Student: What are we starting from?

The target, a Caulobacteraceae DUF2283 domain-containing protein: MRREPTYDPQADAAYIPLSDTKPHEAEEVAPGVVLDYGEDGRVVGIELLRVSKTLAPGIWSKWRAPDAGDARIEAAE

The starting nanobody, numbered sequentially rather than by an antibody scheme: QVQLVESGGGLVQPGGSLRLSCAASGFTFRHYWMSWVRQAPGEGFEWVSSIRSKGIRHDGDSAKGRFTTSRDDAKNTLYLQMSNLQPEDTGVYYCATSEHAPFISEFDSWGQGTQVTVSS

Structure prediction before any mutation:
């Protein structure tokens, strides 16, 4: 399964999938650091907000852009 | 099944205010990011702001200081309070939803949009 970290430079946000399980509740555990919980309360993902101000420089440079790569609606494949 | 219906758009003068609403149904609203996205005539989409349950907000540059996004999970409704509107804010405003981080390319569903026109 291909579940790599992604970074959207327009939103300055990132997503780190840890599971294929659908997120239910979420909690901002530190400024710009959000944990997603599945139905059973286990962590299924990490969302990062204001990434350029939240993470040390250079960390997200290797992360994949979202499939569309810009702010437009993703075209049908 | 999923429905998102925006309302509250209209014609306003520069400096004016509008409050947009998005009524949602067909999904478990509180489990999703809700976002506002706008499109000026002939332009691409611009992400405006996003909000998760428990007041977790993520605002774009165009929203900071002038726009406030909120949600009422009991009413399945997303809001955008816009103030000090300028002609550059003219466009169609869409409500959108996603399971994960508010990437415009990963929105699951979109509404039909509501027109905001800022003109003298």

Tutor: All structures and binding effects here come from computer prediction, not experiment. The binder's CDR1 lies along target residues 22–25, where its Arg30 pairs with Glu25 and its Trp33 reaches over to Glu47 and Leu49. CDR2 covers target strands around Ala26 and Val34, while CDR3 sets Phe103 against the target's Tyr15 and Pro66. Each variant is compared with the template, the best design so far.

Student: What does W33N/S105P do?

Tutor: It is predicted to be very harmful, leaving no reliable pose. Small Asn probably cannot replace Trp33's broad contact with target Glu47 and Leu49, though proline could also distort CDR3.

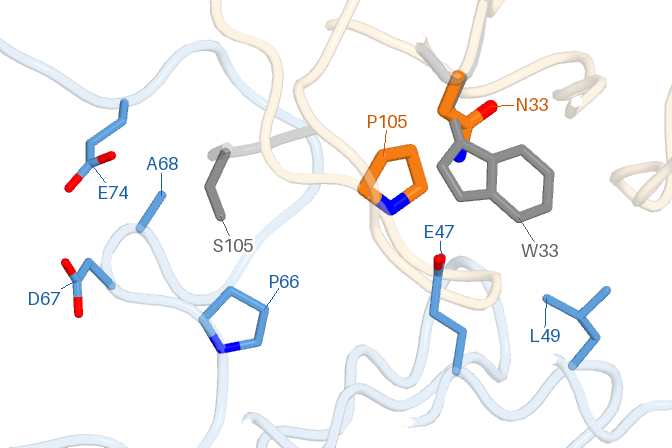
W33N/S105P overlaid on the template's pose near target Glu47, Leu49 and Pro66, with old side chains gray, new ones orange and target residues blue. These views use one predicted model apiece and draw its polar contacts as dashes; a bond that most other predictions lack is treated as absent in the text.

Student: And H31N/E99M?

Tutor: This pair is predicted to be harmful. Met99 keeps Glu99's contacts with target Lys22 and Pro23, but Asn31 only grazes target His24, where a ring had rested. Binder Lys54 replaces Arg30 as partner to target Glu25.

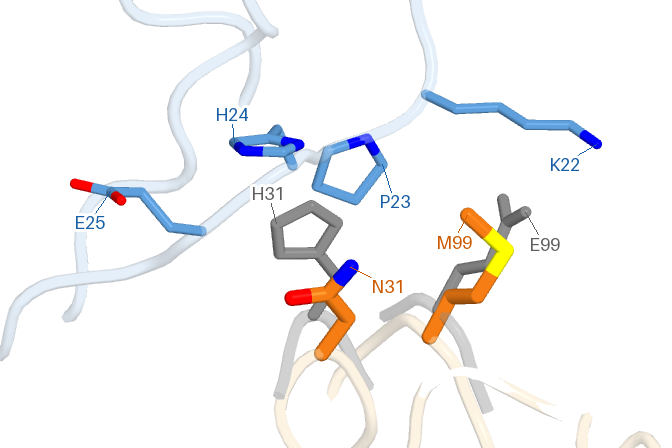
H31N/E99M beside target Lys22, Pro23, His24 and Glu25.

Student: What about E99W/P102Y?

Tutor: It is predicted to be helpful and becomes the template. In CDR3, Trp99 retains target Lys22 and Pro23, adds Ile73, and hydrogen-bonds to the backbone of Ala71 and Arg72. Where Pro102 hardly made contact, Tyr102 hydrogen-bonds to target Thr6 and lies against Tyr15 and Pro66. The pose shifts, and binder Val2 and Gly26 meet the target's tail. Both rings plausibly bury more surface, so they share the credit.

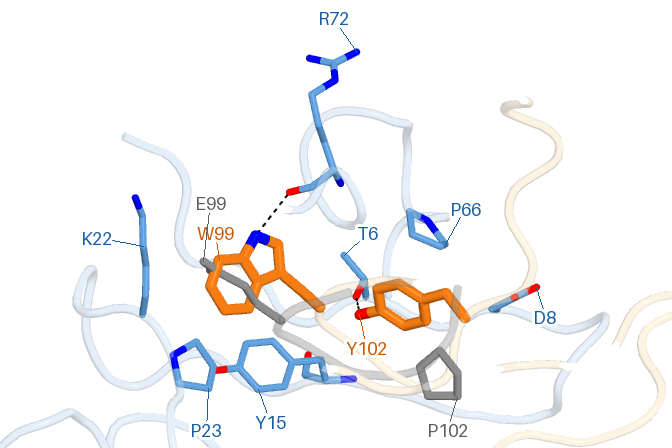
E99W/P102Y among target Thr6, Tyr15, Lys22, Pro23, Pro66 and Arg72.

Student: How does H100R/A101T fare?

Tutor: The change is predicted to be harmful. Arg100 trades histidine's hydrogen bond with target Glu47 for one to Asp70's backbone. Thr101 picks up Glu47, but contacts with the target's tail are lost, which may outweigh that.

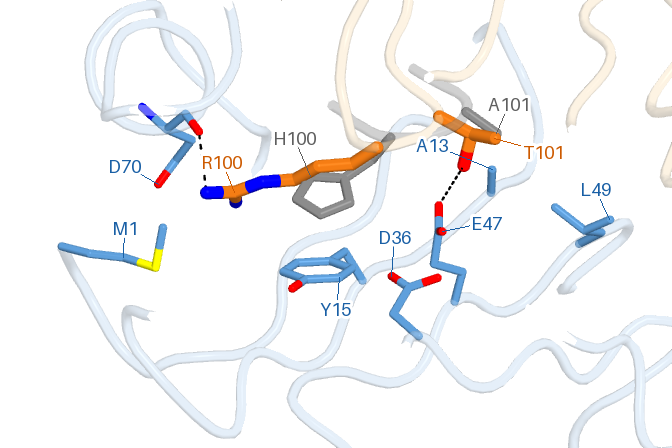
H100R/A101T near target Tyr15, Glu47 and Asp70.

Student: And A101T with H58N, written H58N/A101T?

Tutor: That is predicted to be harmful. In CDR2, Asn58 preserves the hydrogen bond to target Ala11 but loses the ring's packing against Leu49 and Arg50. Thr101 meets target Tyr15, and the shifted pose loosens the tail.

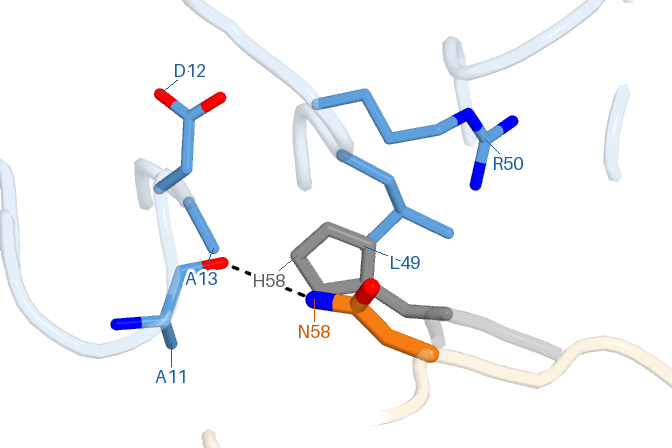
H58N beside target Ala11, Leu49 and Arg50.

Student: What happens with G26L/H100V?

Tutor: The effect is predicted to be strongly harmful. Leu26 loses glycine's backbone bond to target Ala76 as the pose moves. Val100 still touches target Tyr15 but has no polar side chain to offer Glu47.

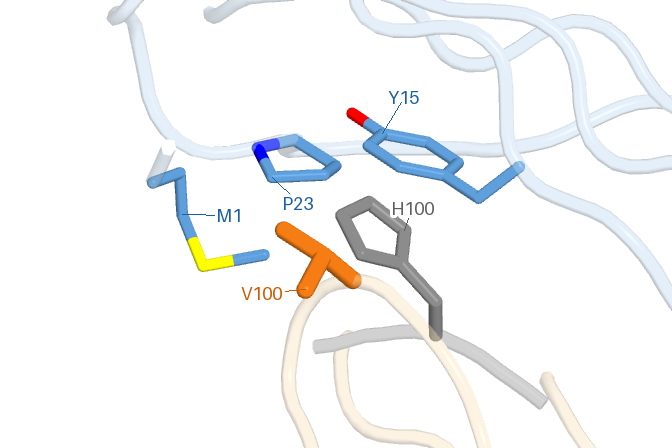
H100V near target Tyr15 and Pro23, with the old binder overlaid on the new pose.

Student: And G26Y/Y32R?

Tutor: Together they are predicted to be harmful. Neither new CDR1 residue holds the target steadily, whereas Gly26 bonded to target Ala76 and Tyr32 to Glu74's backbone. Charged Arg may also be a poor substitute for a ring against the target's greasy Ile73.

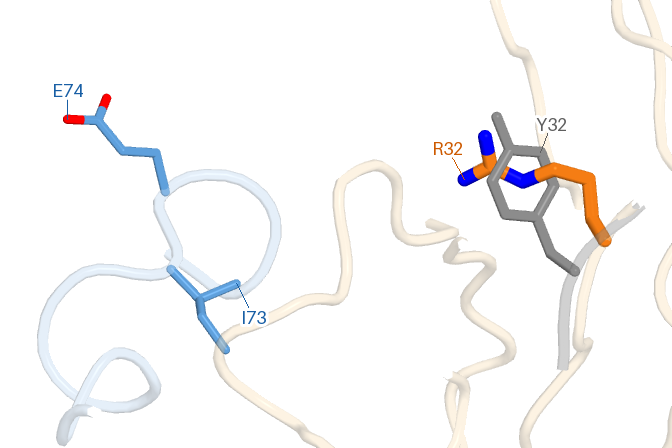
Y32R beside target Ile73 and Glu74.

Student: What comes of I56R/F103H?

Tutor: It is predicted to be severely harmful, and no dependable pose emerges. Ile56 sat against target residues 26–28 and Val34; Phe103 touched target Gln10 and bonded to Asp8 through its backbone. Despite the nearby glutamates, these sites may need nonpolar side chains.

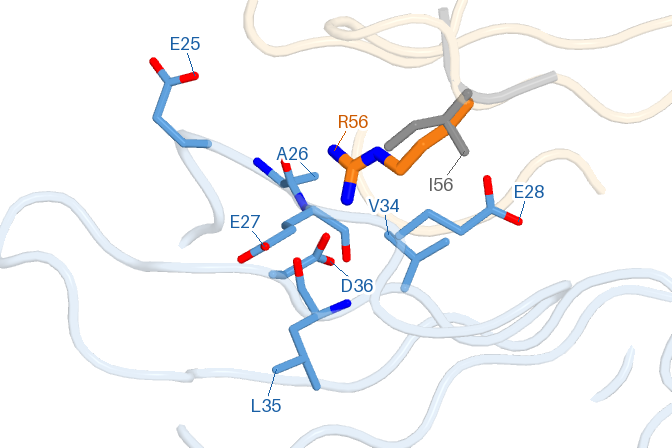
I56R overlaid on the template's pose near target Ala26, Glu27, Glu28 and Val34.

Student: How about R52G/F103D?

Tutor: This is predicted to be very harmful, again without a trustworthy pose. Glycine removes the CDR2 side chain that bonded to target His24's backbone and paired with Asp36. Asp103 might also repel target Asp8.

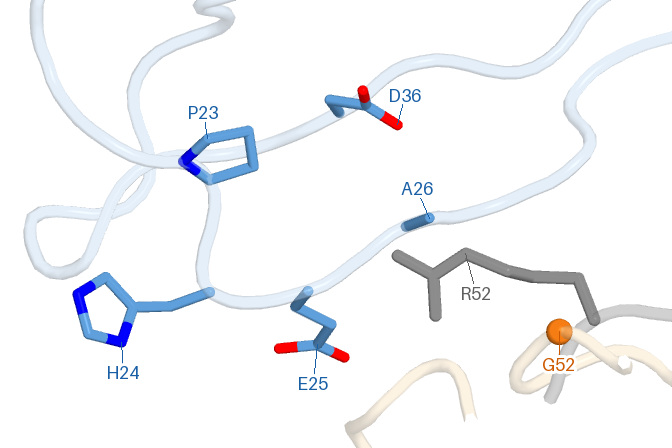
R52G near target His24, Ala26 and Asp36.

Student: And G26M/H100R?

Tutor: The combination is predicted to be highly harmful. Met26 gives up the bond to target Ala76, and Arg100 keeps target Tyr15 but loses Glu47. Opposite charge evidently does not guarantee a pairing.

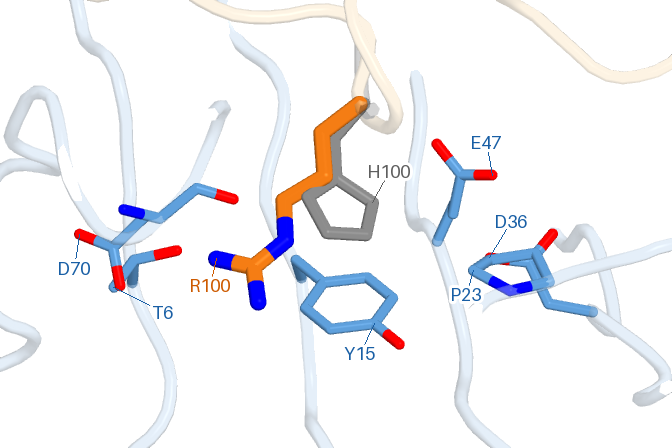
H100R near target Tyr15, Glu47 and Asp70.

Student: What does I56V/I104L do?

Tutor: Though conservative, it is predicted to be very harmful. Shorter Val56 merely brushes target Glu28 and Val34, and Leu104 leaves target Pro66 and Ala71, where CDR3's isoleucine had packed. Binder Arg52 also loses its bond to target His24.

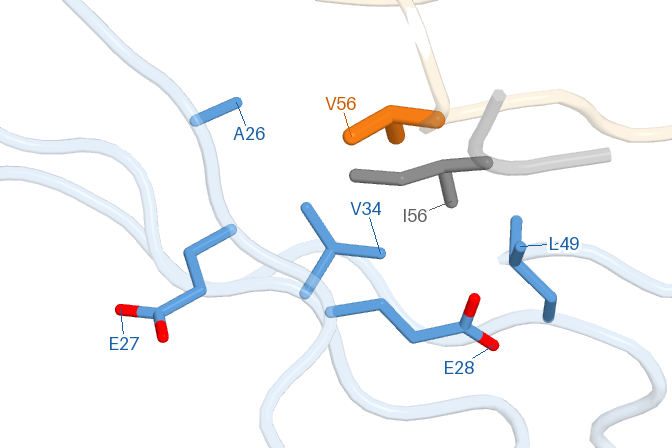
I56V against target Ala26, Glu27, Glu28 and Val34.

Student: And Y32V/I104Q?

Tutor: This variant is predicted to be helpful, so it is the new template. Val32 keeps target Ile73 but drops the bond to Glu74, and Gln104 scarcely reaches target Pro66. Meanwhile, binder Ser98 gains a hydrogen bond to target Ala71's backbone, and binder Phe107 settles against that alanine. The benefit may be indirect, since the mutated residues' own contacts don't explain it.

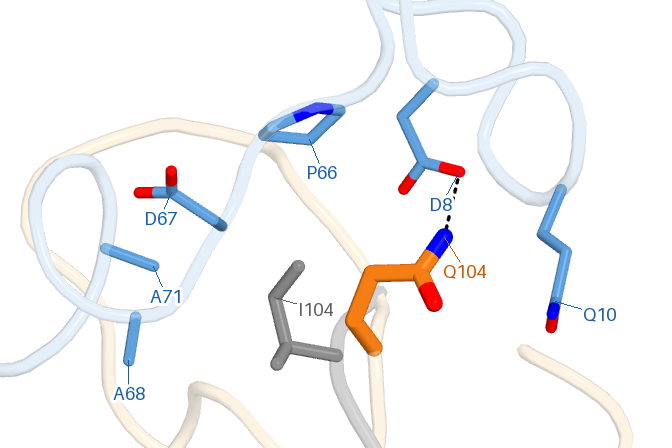
I104Q near target Pro66, Ala68 and Ala71.

Student: What about W33I/F107H?

Tutor: It is predicted to be severely harmful, with no convincing pose. Trp33 covered target Glu47 and Leu49, and Phe107 in CDR3 covered target Ala68 and Ala71. Either site may need its large hydrophobic ring.

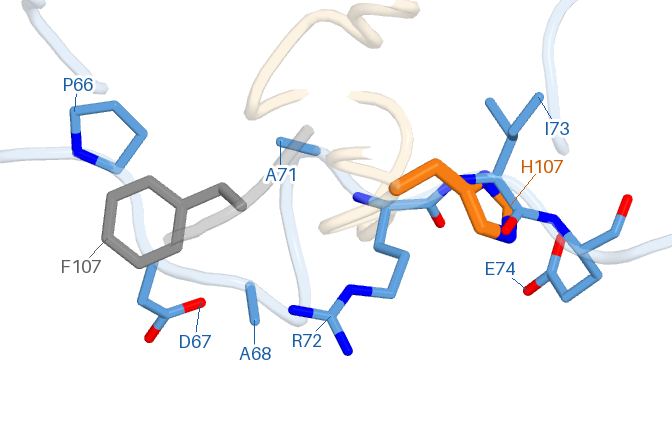
F107H overlaid on the template's pose near target Ala68 and Ala71.

Student: How does G26Q/Y102A turn out?

Tutor: These mutations are predicted to be strongly harmful. Ala102 forfeits tyrosine's bond to target Thr6 and its packing on Ala14, Tyr15 and Pro66. Gln26 loses target Ala76, like every other replacement there, perhaps because that contact needs glycine's backbone freedom.

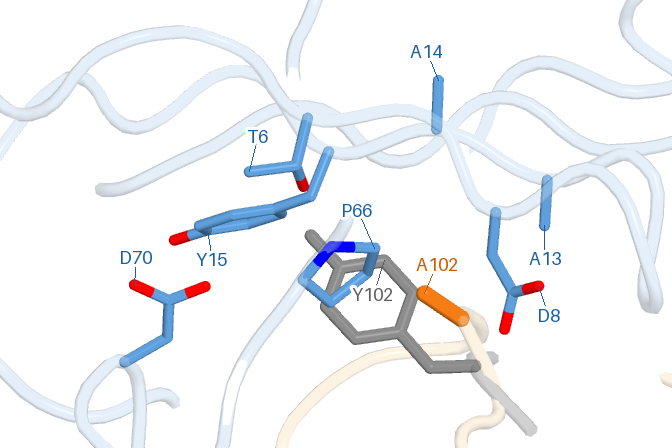
Y102A among target Thr6, Asp8, Ala14, Tyr15 and Pro66.

Student: And R30H/H58W?

Tutor: The result is predicted to be very harmful. Trp58 preserves histidine's contacts with target Ala11, Leu49 and Arg50, but His30, shorter and mostly neutral, loses the salt bridge to target Glu25. That may be the main cost, although binder Arg52 also releases target His24.

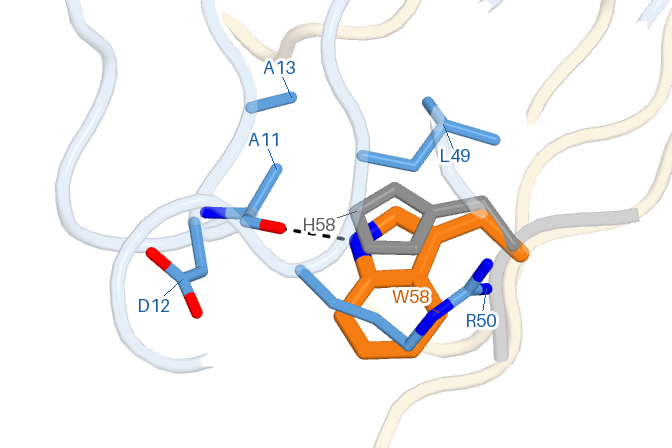
H58W beside target Ala11, Leu49 and Arg50.

Student: What of H31I/I56V?

Tutor: It is predicted to be harmful. Ile31 still rests on target His24, but Val56 holds only Glu28, losing the target's Ala26, Glu27 and Val34. Isoleucine's extra carbon seems to matter for filling this patch.

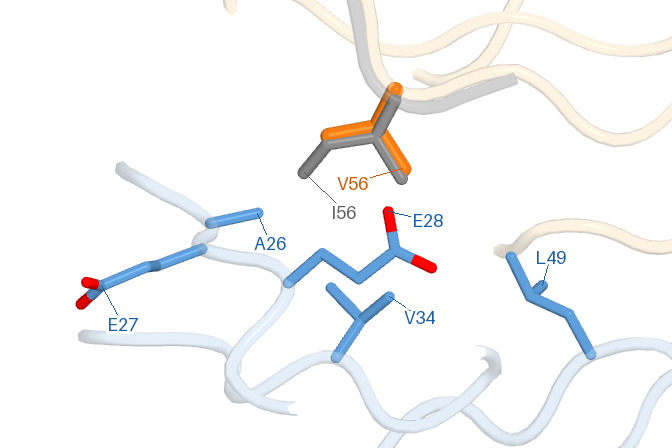
I56V beside target Ala26, Glu27, Glu28 and Val34.

Student: Which design comes out best?

Tutor: The one carrying Y32V/E99W/P102Y/I104Q, predicted to bind far better than the start, with a confidently modelled interface: QVQLVESGGGLVQPGGSLRLSCAASGFTFRHVWMSWVRQAPGEGFEWVSSIRSKGIRHDGDSAKGRFTTSRDDAKNTLYLQMSNLQPEDTGVYYCATSWHAYFQSEFDSWGQGTQVTVSS

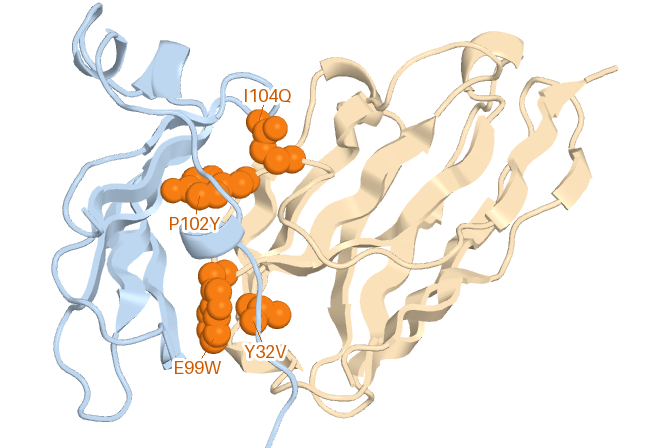
The final complex, with the target pale blue, the binder pale orange and the mutated side chains as orange spheres.

Student: So what does this target want?

Tutor: The predictions favor large aromatics on the binder: Trp99 between target Pro23 and Ile73, Tyr102 against Thr6, Tyr15 and Pro66, Trp33 over Glu47 and Leu49, and Phe107 on Ala68 and Ala71. They also favor keeping binder Phe103, with Ile56 beside target Val34 and His58 against target Leu49 and Arg50.

For polar contacts, they favor binder Arg30 facing Glu25, Arg52 at His24's backbone and His100 at Glu47. The target's tail appears best held by Gly26 and nonpolar residues at binder positions 2, 27 and 32.

They disfavor adding a side chain at 26, shortening 56, shrinking the rings at 33 or 102, and introducing arginine merely because the target is acidic. Since the mutations come in pairs, each single-position preference remains an inference.